The antibody covered a largely helical surface of human protein FAM13B, where a phenylalanine and a leucine lay among polar and charged side chains. The binder was an Fv, made of a heavy and a light variable domain. All structures and binding effects described here were inferred by computation, and none was measured.

Target sequence: IPLDELQQGGHPDNEVPFIVRHVVDYIEEHGGLEQQGLFQVNGNAETVEWLRQRYDSGEEVDLVKEADVPSAISLLRFFLQELPEPVIPGSLHIHLMQLSQDYNNEDEFGRKLRFLLQQLPPVNYSLLKFLCRFLANVASHHEEIWSANSLAAVFGPDVFHIYTDVEDMKEQEIVSRIMAGLLENYYEFF

Starting design: VH: QVQLVESGGGVVQPGRSLRLSCTASGFTFSSYGMHWVRQAPAKGLEWVATIWYDGYNKNYADSVKGRFTFSRDNSQDTLYLQLNSLRPEDTAVYYCARDQYPDESASYAFDIWGQGTMVTVSS VL: AIRMTQSPSSFSASTGDRVTITCRASQDIRSYVAWYQQKSGKAPKFLIYAASTLQSGVPSRFSGSGSGTDFTLTINSLQSEDFATYYCQQYYGYPTTFGQGTRVEIT

Co-folded model of the target and the binder:
Amino acid sequence: IPLDELQQGGHPDNEVPFIVRHVVDYIEEHGGLEQQGLFQVNGNAETVEWLRQRYDSGEEVDLVKEADVPSAISLLRFFLQELPEPVIPGSLHIHLMQLSQDYNNEDEFGRKLRFLLQQLPPVNYSLLKFLCRFLANVASHHEEIWSANSLAAVFGPDVFHIYTDVEDMKEQEIVSRIMAGLLENYYEFF
Amino acid sequence: QVQLVESGGGVVQPGRSLRLSCTASGFTFSSYGMHWVRQAPAKGLEWVATIWYDGYNKNYADSVKGRFTFSRDNSQDTLYLQLNSLRPEDTAVYYCARDQYPDESASYAFDIWGQGTMVTVSS
Amino acid sequence: AIRMTQSPSSFSASTGDRVTITCRASQDIRSYVAWYQQKSGKAPKFLIYAASTLQSGVPSRFSGSGSGTDFTLTINSLQSEDFATYYCQQYYGYPTTFGQGTRVEIT
Repeated sequence: IPLDELQQGGHPDNEVPFIVRHVVDYIEEHGGLEQQGLFQVNGNAETVEWLRQRYDSGEEVDLVKEADVPSAISLLRFFLQELPEPVIPGSLHIHLMQLSQDYNNEDEFGRKLRFLLQQLPPVNYSLLKFLCRFLANVASHHEEIWSANSLAAVFGPDVFHIYTDVEDMKEQEIVSRIMAGLLENYYEFF
Repeated sequence: QVQLVESGGGVVQPGRSLRLSCTASGFTFSSYGMHWVRQAPAKGLEWVATIWYDGYNKNYADSVKGRFTFSRDNSQDTLYLQLNSLRPEDTAVYYCARDQYPDESASYAFDIWGQGTMVTVSS
Repeated sequence: AIRMTQSPSSFSASTGDRVTITCRASQDIRSYVAWYQQKSGKAPKFLIYAASTLQSGVPSRFSGSGSGTDFTLTINSLQSEDFATYYCQQYYGYPTTFGQGTRVEIT
């Protein structure tokens, strides 16, 4: 399910895949985003898989009737995890890891990251921008419950396809730092 | 003595192609990102393209994207800029320039410049 | 793209004069400004980066200042070799862009 193939549907300038836009709009509209732990709760696995299959086949899905917010979040995360290439492609990972050299210089870290994001394919850039807008809004409106750091810890691995292993602890740290930076300073990057 | 030397400029008709080269000496070429910056006659400076030290990351100005291709050969300390589908507005002196910082992502401050090579596109 | 506007476009000066060139960015660029000197028929020469840091080998009569949107290049006691065109450059935002240049001419 490559990103390129998910944009078929007669919309020449679709910014993001329909499933992502549909699910995020649902979460924002119905979400109870003030609930602690919401992004860490798994939706019902059968519901998530059934919804996934219907989106893959092009069927109409009524999320109000057929889902709940945990299931919609699980579906979003599953979509990001199952992409053949991560939103942040592996070809950029070495250069993104080099940003750790600038941990003590926030302006330089952000500047280098901004220029690195220009390497993304247009489809990947649009998806990252959309996702980060959503998460930045969550952090700004519910900061007592959701920080940029906490959301970055949840979604960073999905965006990079870098998951917790003992050998990858340093990579996890920089991934979280990059994602948190994108959320905290959204308008400086997008 | 750090040096960059461009070559390959010339006079061509619109729609034709040229290949520019830049040969580096006096520094560890493979450690630095490199750039092309051009200057039309009696005009200011315009950034054209960047290639990072390892050759994987490249960026192009919108005015040349899809027409120009930047590459590097770290074994020969040489840069190449392929200029395709040339237009009269591409007429300029083309400078290669070294990025300021070695062994990291390009900073886009240009500390060493070559003497330039002239590209003229006219019918 | 971030627009860099230099002023004045040109002016005449004598050796020994204190010369100030300004550069204004269309948005906050922190201190990510470089300055270049270009003599007729020659490549640009790197003078200043990070708004105020002098490149090695550049005479101490050159200085830079500013942050945010307003930046200046100052030549404290103009020498005969300083008659040239000067360019500012922002490297904060993508794509990097240059000012249109300021030509310093001999009176």

Residues are numbered sequentially along each chain. Those labelled heavy or light belong to the binder, and all others to the target. At the start, CDR-H2 lay against H95, Q98, L116 and Q119, while CDR-H3 reached R111, K112 and F115. CDR-L1 met D107, E108 and R111, and CDR-L3 contacted R111, R114, F115 and Q118. Each trial made one substitution in the baseline, the best design up to that point, and was ranked against it.

Trial 1, heavy N59Q, lengthened a CDR-H2 asparagine that hydrogen-bonded to Q119. Predicted affinity was about the same, and the starting design remained the baseline. The glutamine rested against Q119 and bonded instead to the backbone of F115, while heavy W52 gained packing with Q119 and heavy Y53 with Q98. The longer amide probably exchanged one polar contact for another of similar worth.

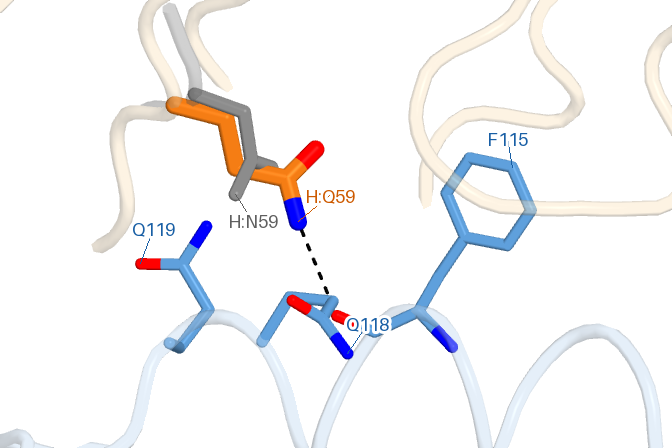
Heavy N59Q beside target F115, Q118 and Q119, with the old side chain in gray, the new one in orange and target residues in blue. Here and below, any dashes link polar atoms that lie close in one sampled model; the text counts only contacts that most of the models share.

In trial 2, light Y32E put an acid in place of a CDR-L1 tyrosine that lay against D107, E108 and R111 and hydrogen-bonded to the side chain and backbone of E108. The variant came out behind in the prediction and was set aside. Its binding position could not be modelled reliably, so its contacts were unknown. Loss of the ring and its hydroxyl was a likely cause, perhaps compounded by a negative charge near D107 and E108.

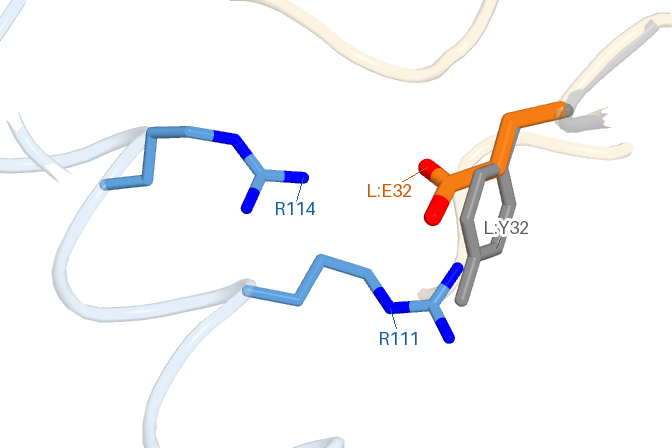
Light Y32E with target R111 and R114, the old binder overlaid on the new pose.

Trial 3 introduced heavy K58M in CDR-H2, where the lysine bonded to Q119 through its backbone. The substitution was predicted to be harmless but offered no gain, and it was not kept. Methionine preserved that bond, as might be expected of a main-chain contact. Elsewhere, light Y92 gained a hydrogen bond to E188, while heavy Y53 lost its bond to Q98 and heavy N57 its packing with Q119.

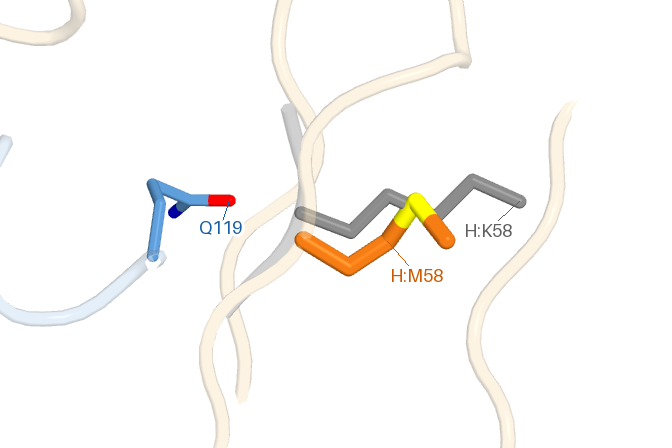
Heavy K58M next to target Q119.

Trial 4, heavy S107P, replaced a CDR-H3 serine whose backbone hydrogen-bonded to R111. Predicted affinity was much higher, and this variant became the baseline. Proline retained the bond and laid its ring against F115. Heavy S105 now touched and bonded to H95, and heavy W52 reached Q119. In exchange, the bonds from heavy N57 to H95 and heavy K58 to Q119 disappeared, and heavy Y108 left F115. Proline plausibly helped both by covering a nonpolar side chain and by restricting the loop to a shape suited to the target.

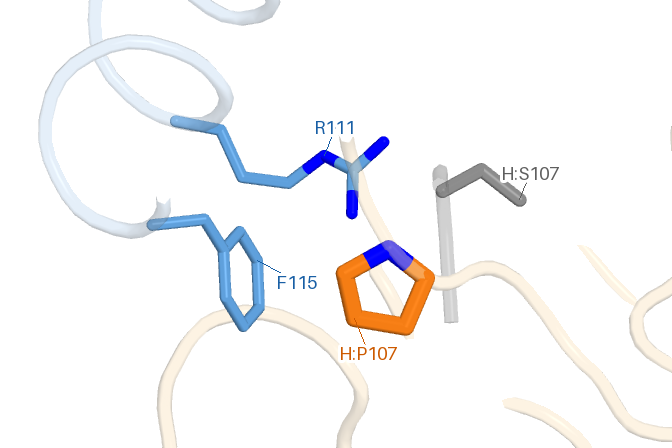
Heavy S107P with target R111 and F115.

Light Y32N, in trial 5, put a small neutral amide in place of the CDR-L1 tyrosine, which in this baseline leaned on R111 and bonded to the side chain and backbone of E108. It came out far behind in the prediction, and tyrosine stayed. No dependable model of the complex emerged. Because asparagine is uncharged, the result suggested that charge repulsion was not needed to explain a loss at this position, and that the reach and packing of tyrosine mattered.

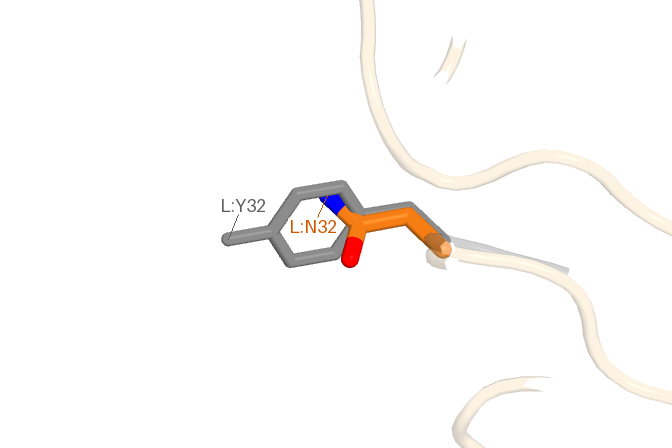
Light Y32N, with the old binder superimposed on the new pose and no target residue near enough to draw.

Trial 6 made heavy W52F, shrinking a CDR-H2 tryptophan that rested against H95, L116 and Q119. The prediction placed it level with the baseline, which was retained. Phenylalanine made no persistent contact with the target, and heavy Y53 no longer packed against H95. However, heavy Y56 came to touch and hydrogen-bond to S91, and heavy N57 regained its bond to H95. These neighbours may have compensated for the smaller ring.

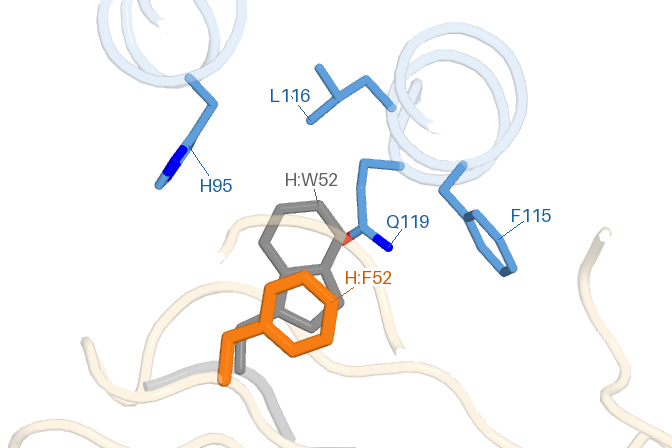
Heavy W52F with target H95, F115, L116 and Q119.

In trial 7, light T96L changed a CDR-L3 threonine that had no lasting contact with the target. The substitution was predicted to be helpful and joined heavy S107P in the baseline. Leucine reached F115, with no other contact changes. The longer, nonpolar side chain probably filled space beside the phenylalanine and shielded more of it from water.

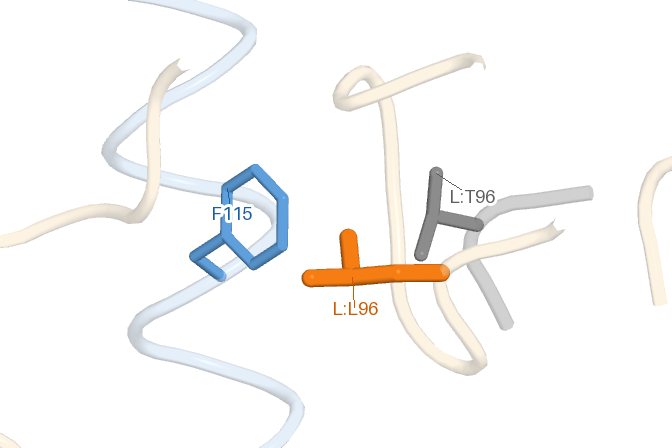
Light T96L beside target F115.

Trial 8, heavy Y108Q, replaced a CDR-H3 tyrosine that by then packed against and hydrogen-bonded to both E108 and R111. Predicted affinity hardly moved, and the baseline stood. Glutamine only grazed those residues. Heavy N57 traded packing with Q119 for a hydrogen bond, heavy E104 came near the like charge of E108, heavy D103 lost its backbone bond to Q98, and light Y32 lost its packing with E108. The contacts did not explain why these losses cost so little.

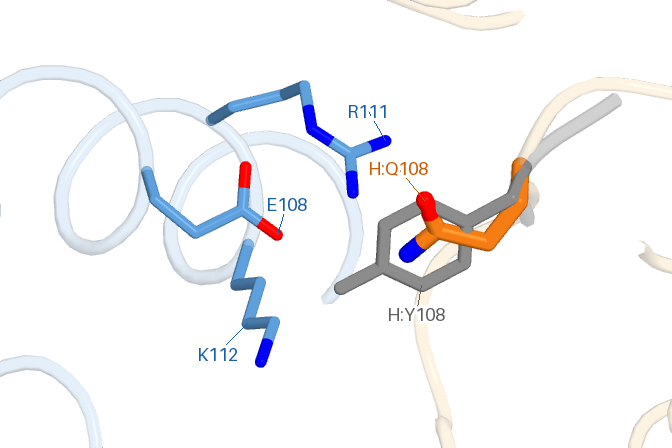
Heavy Y108Q with target E108, R111 and K112.

Trial 9 tested light Y32H, exchanging the tyrosine that lay across D107, E108 and R111 and bonded to E108 for a smaller aromatic residue. Predicted affinity was much lower, and the variant was discarded. As with glutamate and asparagine, the binder could not be placed with confidence. A ring alone therefore seemed insufficient, and the site probably depended on tyrosine's combination of a broad face and a hydroxyl able to reach E108.

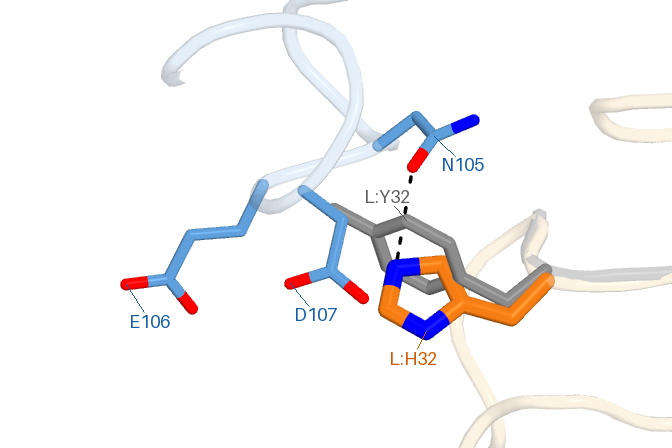
Light Y32H with target N105, E106 and D107, the old binder overlaid on the new pose.

In trial 10, light G93D added an acidic side chain to CDR-L3, where glycine only brushed F115 and Q118. The variant came out neither ahead nor behind in the prediction and was not carried forward. Aspartate formed a salt bridge with R114 and a hydrogen bond to Q118, while heavy W52 gained packing with F115 and heavy Y53 a bond to H95. Light Y92, however, lost its packing with R111 and bonded to R114 through its backbone instead of its side chain, and light Y32 drew away from D107. Those losses, or the cost of stripping water from the carboxylate, may have cancelled the gains.

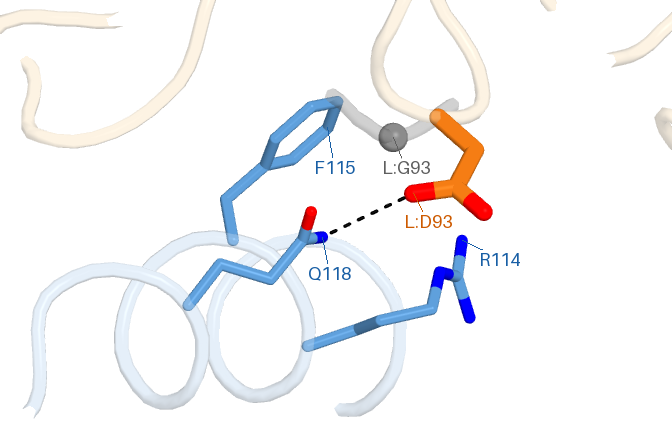
Light G93D beside target R114, F115 and Q118.

Trial 11, light G93E, put a longer acid in place of the same glycine at the edge of F115 and Q118. This variant came out ahead in the prediction and became the baseline. Glutamate made only glancing contact with R114, F115 and Q118, so direct contacts did not account for the gain. One possibility was that its extra length let it feel the charge of R114 while staying hydrated, without the rearrangement that accompanied aspartate.

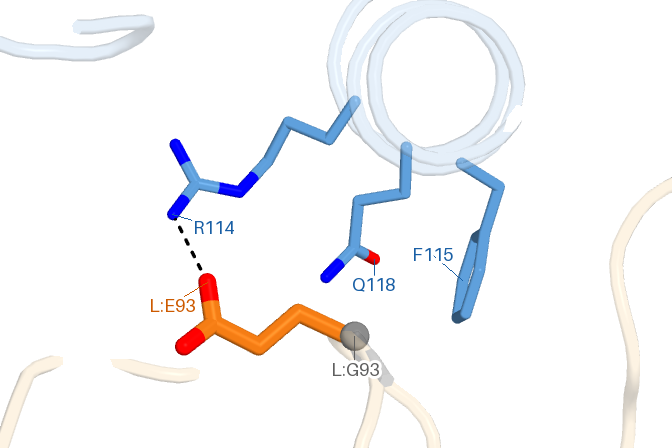
Light G93E beside target R114, F115 and Q118.

Heavy A106I, in trial 12, enlarged a CDR-H3 alanine that sat against K112 and F115. It was predicted to be harmful, and alanine was retained. Isoleucine touched the same residues, but heavy W52 lost its packing with H95, L116 and Q119. The branched side chain may have crowded the interface and pushed CDR-H2 away. Since heavy W52F had shed those contacts without a predicted penalty, the difference may have lain in the absence of compensating contacts here.

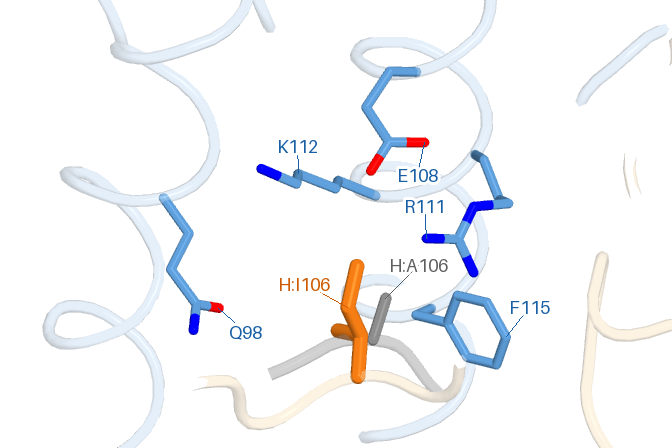
Heavy A106I among target Q98, E108, R111, K112 and F115.

Trial 13 made light Y92W in CDR-L3, where the tyrosine lay along R111 and R114. Predicted affinity was essentially unchanged, and the baseline was kept. Tryptophan covered the same arginines, while light R30 lost a salt bridge with E188 and light Y32 its packing with D107. Either aromatic face apparently served, with no net benefit from the larger one.

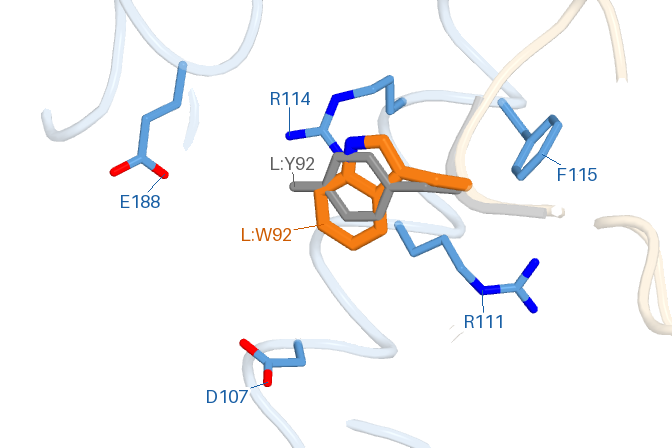
Light Y92W with target D107, R111, R114, F115 and E188.

In trial 14, heavy D103N removed the charge from a CDR-H3 aspartate whose backbone bonded to Q98. The substitution was predicted to be harmless, though no improvement, and was not adopted. The backbone bond survived, heavy Y108 gained a hydrogen bond to K112, and heavy W52 lost contact with L116. The charge probably mattered little because this residue met the target through its main chain.

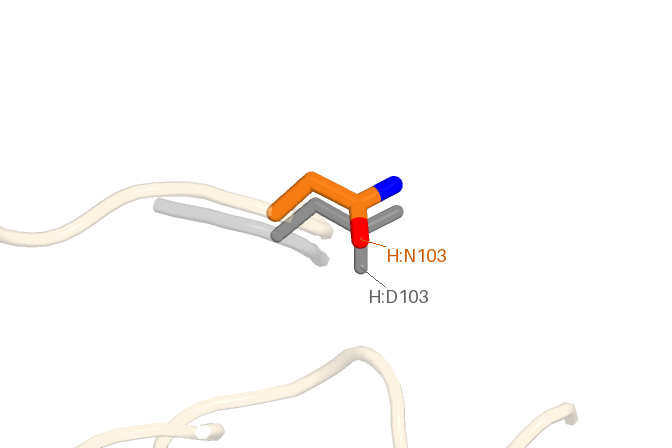
Heavy D103N, with no target residue near enough to draw.

The best design of the series combined heavy S107P, light T96L and light G93E. It came out far ahead of the starting design in the prediction, and its interface was modelled with confidence.

Final design: VH: QVQLVESGGGVVQPGRSLRLSCTASGFTFSSYGMHWVRQAPAKGLEWVATIWYDGYNKNYADSVKGRFTFSRDNSQDTLYLQLNSLRPEDTAVYYCARDQYPDESAPYAFDIWGQGTMVTVSS VL: AIRMTQSPSSFSASTGDRVTITCRASQDIRSYVAWYQQKSGKAPKFLIYAASTLQSGVPSRFSGSGSGTDFTLTINSLQSEDFATYYCQQYYEYPLTFGQGTRVEIT

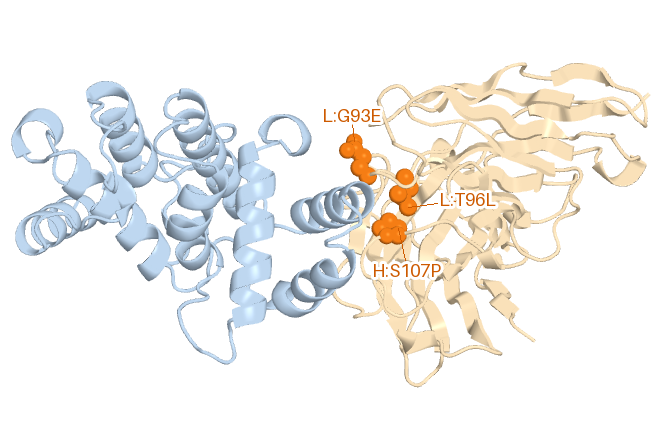
The final complex, with the target in pale blue, the binder in pale orange and the side chains of heavy S107P, light T96L and light G93E as orange spheres.

Overall, the predictions favored a binder that surrounded F115 with nonpolar side chains of fitting size: proline at heavy 107, leucine at light 96 and a small alanine at heavy 106. At the charged patch of D107, E108 and R111, they favored tyrosine at light 32 over every alternative tried. Near R114, they preferred glutamate at light 93, where aspartate brought no gain, and accepted tyrosine or tryptophan at light 92. CDR-H2 covered H95 and Q119 with aromatic and polar groups, and the substitutions tried at heavy 52, 58 and 59 were tolerated, as were those at heavy 103 and 108 in CDR-H3. What the predictions counselled against was replacing light Y32 with a smaller polar or acidic residue, or adding branched bulk at heavy 106.